Substitutions in a nanobody against a DUF4435 protein

The target is a DUF4435 domain-containing protein from Cyanophyceae.

Target sequence: MAKTTHPKVLLVEGDRDIWIILRLIEGNGITWEKDEDRTFHIEYPGYPNKQGGGIDELLKPKFIASYLIARKCTVLGLVVDADVDASRRWQKVKDACRRSIPDIPDELPEAGLIHDTQNSVRDPVRFGVWIMPDNKTRGMIETFLADLIRDERKLLWQYAQEVAASAKTRGAPFTEAHTDKANIYSWLAWQDPPGLELHQAVMKQVFDSQHPKVQAFMTWFRNLYDL

Starting nanobody, numbered sequentially along the chain: QVQLVESGGRLVQTGGSLRLSCAASGDTFSDYNMGWFRQAPGKEREFVAAIEALYGNTYYADSVAGRFTISRDNAKNTVALQMNSLKPEDTAIYYCAALRIGLDSDGAYYWGQGTQVTVSS

The predicted pose of the binder on its target:
């Protein structure tokens, strides 16, 4: 059976990113009713199979080119984590895209990149980039979500930070780069049911879907996909 | 937090047809890829069919392609397997699974209890 594809695509690092983003978008009024109503697809390297390669595969020039040339995407967005350094991540994105998008801008705007390609040998493509959490600071999608925790849940969130820090002093092996994950998964262990998945927490409005940081992401997303 | 209950397994003769159903309960059925797996006595569980949550694409093991059809109904929280042209080698316990990562058994988060399908010669 032929795989259903779409000319407007958002590329993410993995499966969890798909569902977190879908739940955020739904909380801001963007939903899918039927396949023929879809306005974009979200995919990760290897979709729908078990993810392999993650960010390393996503940032291969051949991978990006396959969406622009073979899939003939008209809109292509990337959402990736900054990890330890947002500027370094942006440089890697530029390197991965240079052959396919030779006119890619030198700087990543704080509002996220939206770039209509010029000087392409084929039809123009709208290309977008968002580096989690905010296009400038280190972190990941978990960092973005942690800033959205509602006031009525902040006491438990603060306790999760304390517990994770205490566990670190007792020899917990997670690295400093994974602190936000340790915090949020500790906090998720105390939800009902225990071990609630992160995207389910978004769906249940544990996070403030109207927070200014979400609205900044939603503005970029809507402008990229004409939504 | 998905609970899965299969039904429809029974004895059927070679060449016959059978429809299995899987009823899901829980908050987020529509988030999962859904699959059917089967296990014959003395053999390892094997993939039969799957259907994507997001885009509805279907996938089949080579041994059942063209004979079996998977479908889902998110409004009713059900997934079904229509099995046609049944053969004795289709005899197995059939399991419904909710799959989060990928389409194979390693990605299964929840399993049903299974329903027995027996195909007589």
């Amino acid at each position: 059976m032929a795989k259903t594809t779409h000319p407007k695509v958002l590329l993410v690092e993995g499966d969890r990113d798909i569902w977190i983003i879908l739940r955020l978008i739904e909380g801001n009024g963007i939903t899918w009713e039927k396949d023929e109503d879809r306005t974009f697809h979200i995919e990760y390297p290897g979709y729908p199979n078990k993810q392999g390669g993650g960010i390393d595969e996503l940032l291969k020039p051949k991978f990006i080119a396959s969406y622009l040339i073979a899939r003939k995407c008209t809109v292509l967005g990337l959402v990736v984590d900054a990890d330890v350094d947002a500027s370094r991540r942006w440089q890697k994105v530029k390197d991965a895209c240079r052959r396919s998008i030779p006119d890619i801008p030198d700087e990543l705007p704080e509002a996220g990149l939206i770039h209509d390609t010029q000087n392409s040998v084929r039809d123009p493509v709208r290309f977008g980039v968002w580096i989690m959490p905010d296009n400038k600071t280190r972190g990941m999608i978990e960092t973005f979500l942690a800033d959205l925790i509602r006031d009525e849940r902040k006491l438990l969130w603060q306790y999760a930070q304390e517990v994770a820090a205490s566990a670190k002093t007792r020899g917990a092996p997670f690295t400093e780069a994974h602190t936000d994950k340790a915090n949020i998964y500790s906090w998720l262990a105390w939800q009902d049911p225990p071990g609630l998945e992160l995207h389910q927490a978004v769906m249940k409005q544990v996070f403030d879907s109207q927070h200014p940081k979400v609205q900044a992401f939603m503005t970029w997303f809507r402008n990229l996909y004409d939504l | 937090q998905v609970q899965l209950v299969e039904s429809g397994g029974r004895l059927v003769q070679t060449g016959g047809s059978l429809r299995l159903s899987c009823a899901a309960s829980g908050d987020t059925f529509s988030d999962y890829n859904m699959g059917w797996f089967r296990q014959a006595p003395g053999k390892e569980r094997e993939f039969v069919a799957a259907i994507e949550a997001l885009y509805g694409n279907t996938y089949y093991a080579d041994s059942v392609a063209g004979r079996f059809t998977i479908s889902r109904d998110n409004a009713k929280n059900t997934v079904a397997l229509q099995m046609n042209s049944l053969k004795p080698e289709d005899t197995a316990i059939y399991y419904c699974a909710a799959l989060r990562i990928g389409l194979d058994s390693d990605g299964a988060y929840y399993w049903g209890q299974g329903t027995q399908v027996t195909v007589s010669s």

All structures and binding outcomes here are computational estimates, and none has been measured.

The variant combining L54I and R100M is predicted to bind far worse than the starting design, the initial incumbent. L54 in CDR2 nestles among target I18, W19, W32 and Y47, while R100 in CDR3 forms a salt bridge with target E197. Isoleucine may fit that hydrophobic patch poorly, and methionine removes the charge. The variant cannot be placed reliably on the target, and neither substitution can be blamed alone.

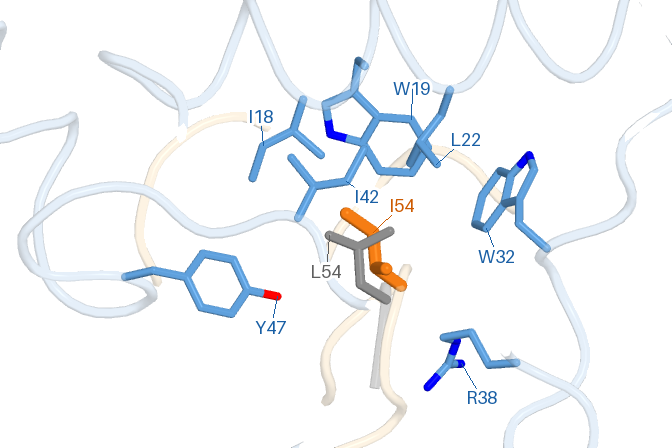
L54I near target I18, W19, W32 and Y47, with the old side chain gray, the new one orange and target residues blue. Throughout, dashed lines are the polar contacts of just the one model drawn; some don't hold up in repeat predictions, and the text doesn't count them.

With D106P, binding is expected to weaken. D106 in CDR3 only grazes target K50, so direct contact explains little, and the variant's binding position is uncertain. Proline may restrict the loop's shape, or the negative charge may matter near that lysine.

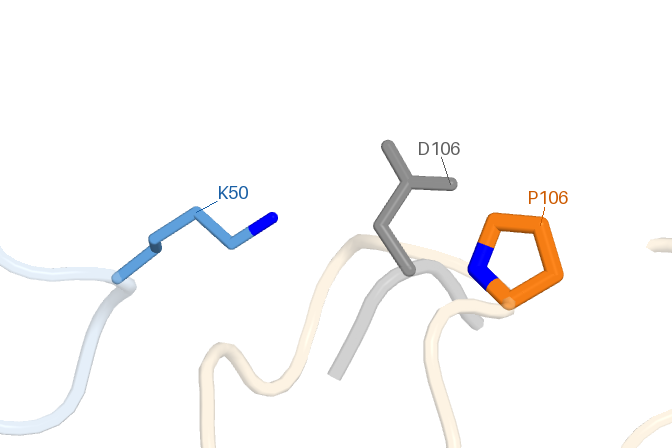
D106P beside target K50, with the variant overlaid on the earlier design's pose.

The model says N57S leaves the interface about as strong as before. Like asparagine, serine at this CDR2 position hydrogen-bonds to target T4, including its backbone, which may explain the tie. Packing against target K3 is lost, while binder Y59 picks up target M1. The incumbent stays.

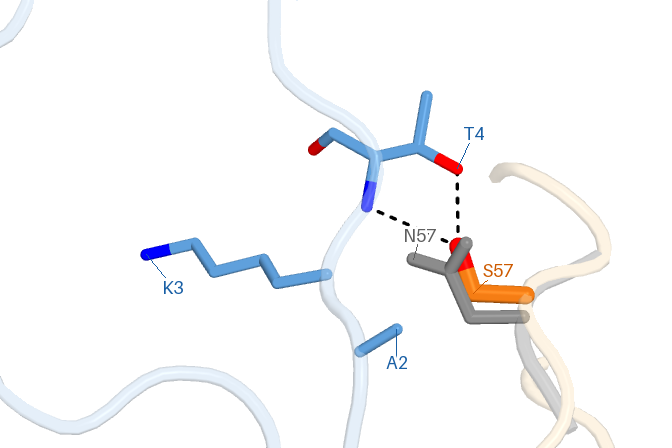
N57S beside target A2, K3 and T4.

The variant carrying D31F and G102S suffers a large loss of predicted affinity. D31 in CDR1 rests against target W19 and H199 and forms a salt bridge with target R23, while G102 in CDR3 just brushes target Y44 and P48 through K50. No dependable complex emerges. Losing the charge pair and losing glycine's flexibility are both plausible causes.

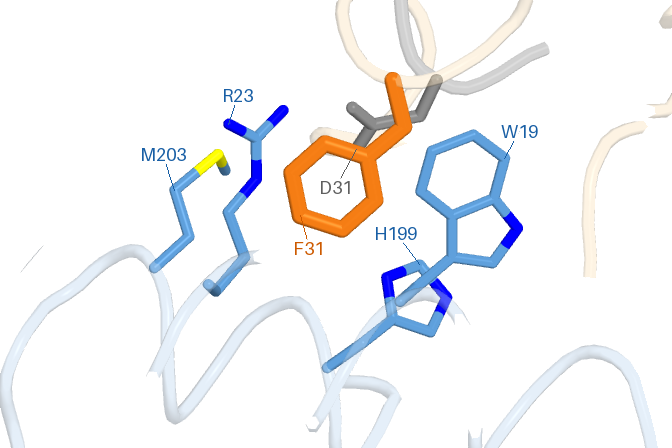
D31F among target W19, R23, H199 and M203.

Compared with the incumbent, the D31E variant is predicted to bind better. Glutamate keeps the salt bridge to target R23 and the packing against target W19 and H199, then adds packing against R23 and a hydrogen bond to H199. Its extra methylene apparently gives the same charge a better reach to these helical residues. Although binder Y55 loses its packing with target W32, D31E is carried forward.

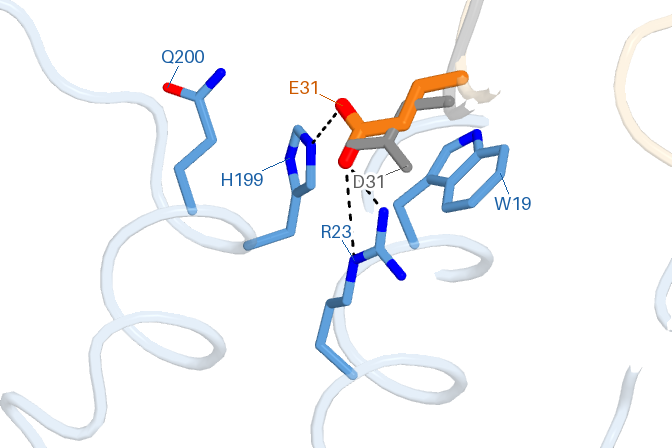
D31E among target W19, R23, H199 and Q200.

When G102Y is added, modelled binding weakens. Where glycine only skims target P48 through K50, tyrosine lies against target K50 and Q51. Binder I101 gains a backbone hydrogen bond to target Y44, but binder L103 loses its backbone pairing with target N49. The ring may shift CDR3 at a cost that its new contacts cannot repay.

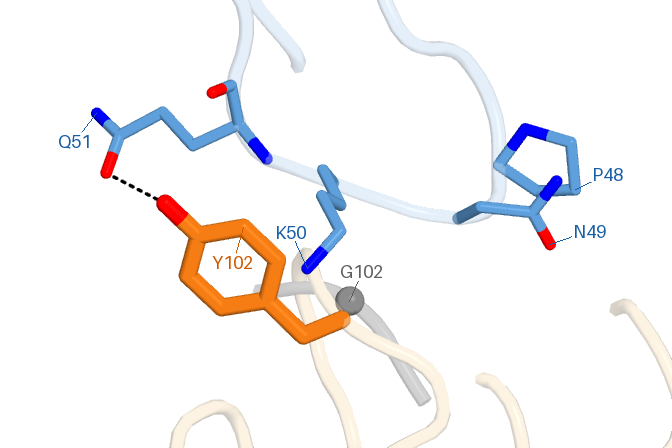
G102Y beside target P48, N49, K50 and Q51.

According to the model, Y55K greatly weakens the interface. Y55 in CDR2 sits against target H41 and Y47 and hydrogen-bonds to the backbone of target I42. The lysine variant has no reliable placement, but a flexible, charged chain is probably a poor substitute for a flat ring between two aromatic neighbors.

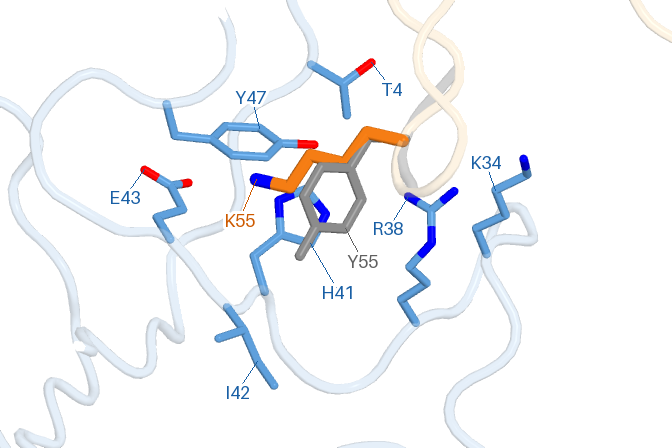
Y55K overlaid on the earlier design's pose, near target R38, H41, I42 and Y47.

The variant with N57W and I101G gains predicted affinity. Tryptophan preserves the contacts with target K3 and T4 and also reaches target Y47 and P48, spanning the N-terminus and a separate loop. In CDR3, isoleucine's marginal contact with target Q51 gives way to a backbone-to-backbone hydrogen bond from glycine, perhaps because the loop can approach more closely. Binder L54 gains packing with target L22, while binder E31 loses its packing with target R23. Either substitution could drive the gain, and both join the incumbent.

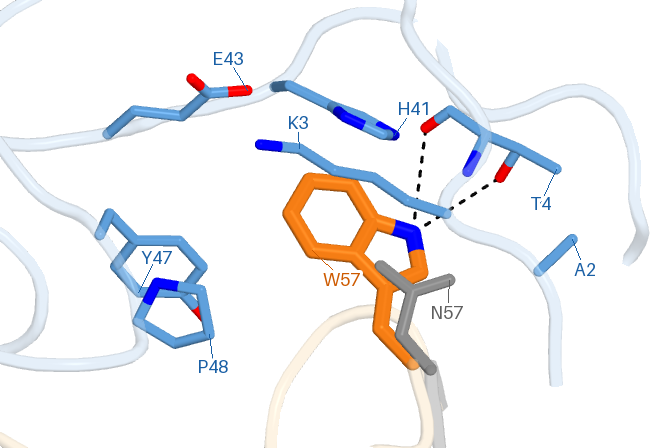
N57W near target K3, T4, Y47 and P48.

Set against this new incumbent, T58Y comes out better in predicted binding. T58 in CDR2 makes a backbone-to-backbone hydrogen bond with target M1, whereas tyrosine lies against target M1 and A2. The broad ring plausibly covers more of these nonpolar residues. Binder E31 also recovers its packing with target R23, and T58Y is kept.

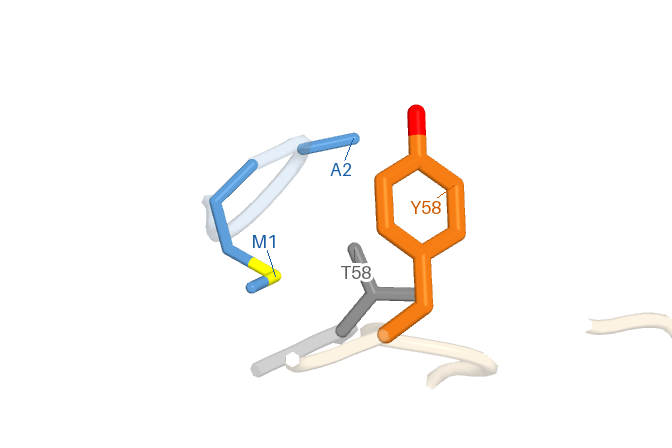
T58Y beside target M1 and A2.

With R100Y, binding is expected to weaken sharply. In the incumbent, R100 lies against target D15 and forms salt bridges with target D15 and E197. Tyrosine makes contact with target D15 and W19, but a neutral ring cannot balance two carboxylates, which likely explains the drop. Binder G101 gains a backbone hydrogen bond to target D15, while binder E31 loses packing with target H199.

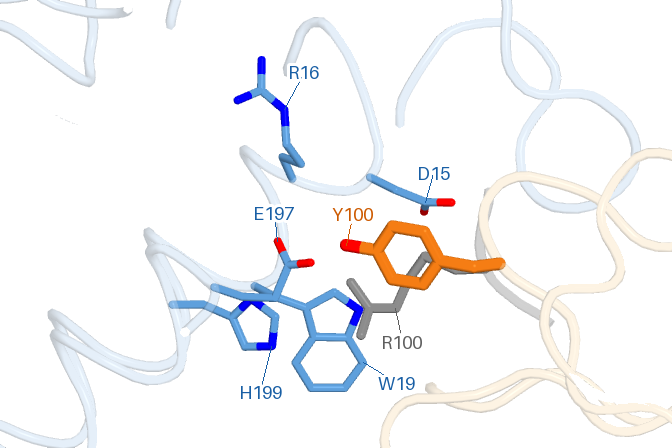
R100Y among target D15, W19, E197 and H199.

The model says R100I weakens the interface severely. Isoleucine scarcely reaches target D15 and forms neither salt bridge. Packing also disappears between binder E31 and target H199, and between binder Y55 and target R38. With both an aromatic and an aliphatic replacement faring badly, arginine's charge and reach look like the important features.

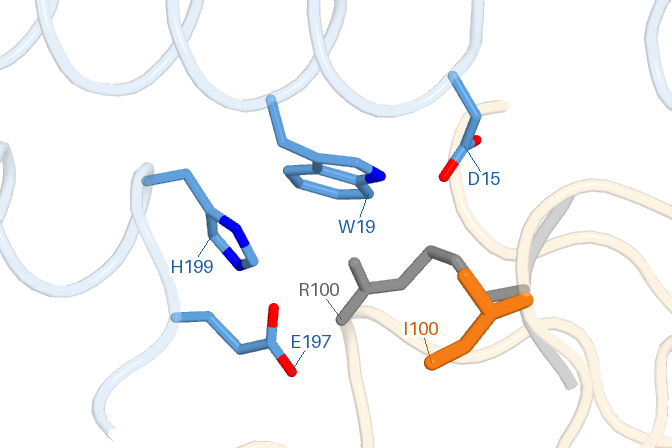
R100I near target D15, W19, E197 and H199.

The Y55L variant loses a great deal of predicted affinity. The incumbent's tyrosine contacts target W32, R38, H41 and Y47 and hydrogen-bonds to the backbone of target I42. How the leucine variant would sit is unclear. Like lysine, leucine lacks both the ring and the hydroxyl, so hydrophobicity alone seems insufficient here.

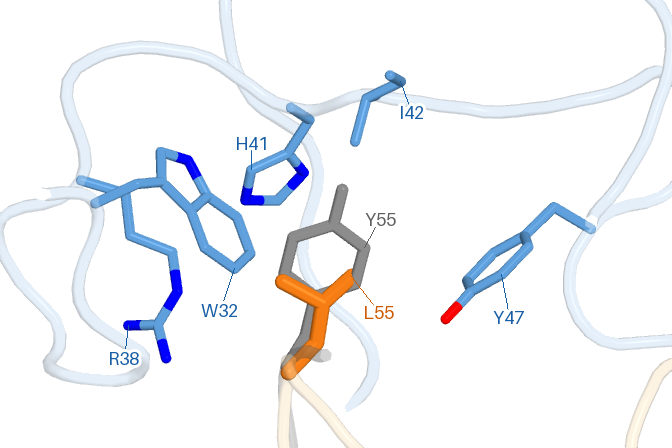
Y55L overlaid on the earlier design's pose, among target W32, R38, H41, I42 and Y47.

The variant pairing E31W with Y58V is predicted to bind worse than the incumbent. W31 packs against target W19, E197 and H199 and retains the H199 hydrogen bond, but gives up both the packing and the salt bridge with target R23. V58 trades tyrosine's packing against target M1 and A2 for a backbone hydrogen bond to M1, as threonine has. Binder R100 also loses packing with target D15. Either substitution, or both, could be responsible.

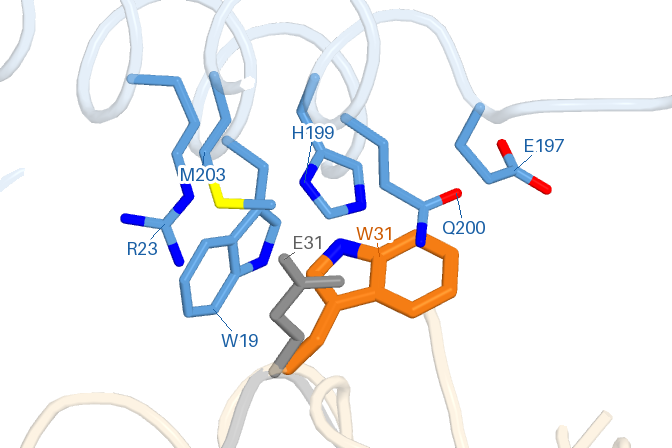
E31W among target W19, R23, E197 and H199.

When W57S and G101F are applied together, computed binding becomes far weaker. Serine stays in touch with target K3 and T4 but loses tryptophan's contacts with target A2, Y47 and P48. F101 rests against target D15 and Q51 in place of glycine's backbone hydrogen bond to Q51. Binder Y55 gains contacts with target T4, and binder E31 loses packing with target R23. Since serine roughly matches asparagine at position 57, the bulky phenylalanine is a suspect, but its effect cannot be separated from the loss of tryptophan.

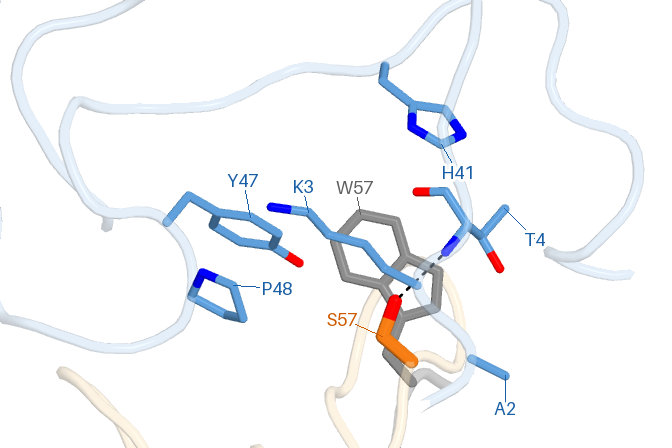
W57S near target A2, K3, T4, Y47 and P48.

The best design overall carries D31E, N57W, T58Y and I101G. It is predicted to bind far better than the starting nanobody, and its interface is modelled with confidence.

Final sequence: QVQLVESGGRLVQTGGSLRLSCAASGDTFSEYNMGWFRQAPGKEREFVAAIEALYGWYYYADSVAGRFTISRDNAKNTVALQMNSLKPEDTAIYYCAALRGGLDSDGAYYWGQGTQVTVSS

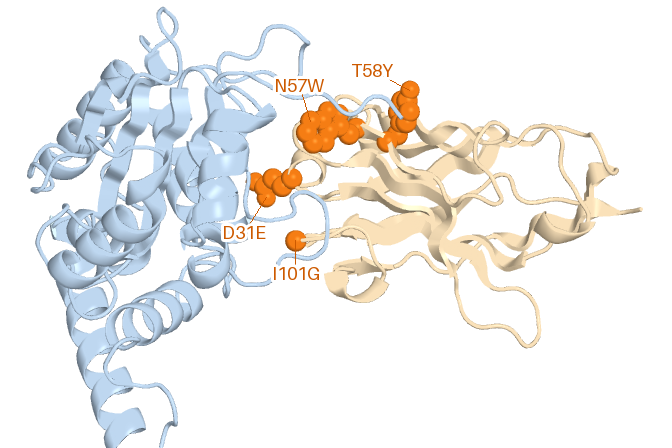
The final complex, with the target pale blue, the binder pale orange and the side chains that differ from the start as orange spheres.

For this target, the predictions favor a binder that combines matched charges with an aromatic, hydrophobic CDR2. Binder position 31 does best as glutamate, reaching target R23 and H199, and position 100 as arginine, pairing with target D15 and E197. In CDR2, they favor tyrosine at 55, for ring packing and a hydrogen bond to the target I42 backbone, and tyrosine at 58 against the target's N-terminus. Binder L54 in the hydrophobic patch, W57 reaching target Y47 and P48, and G101 against the target Q51 backbone also belong to the favored design, though their support comes from paired substitutions.

The predictions argue against neutral replacements for binder R100, nonaromatic ones for Y55, tyrosine at 102 and proline at 106. More tentatively, they discourage large aromatics at binder positions 31 and 101. Extra packing appears to be a poor trade here when it costs a salt bridge or a CDR3 backbone hydrogen bond.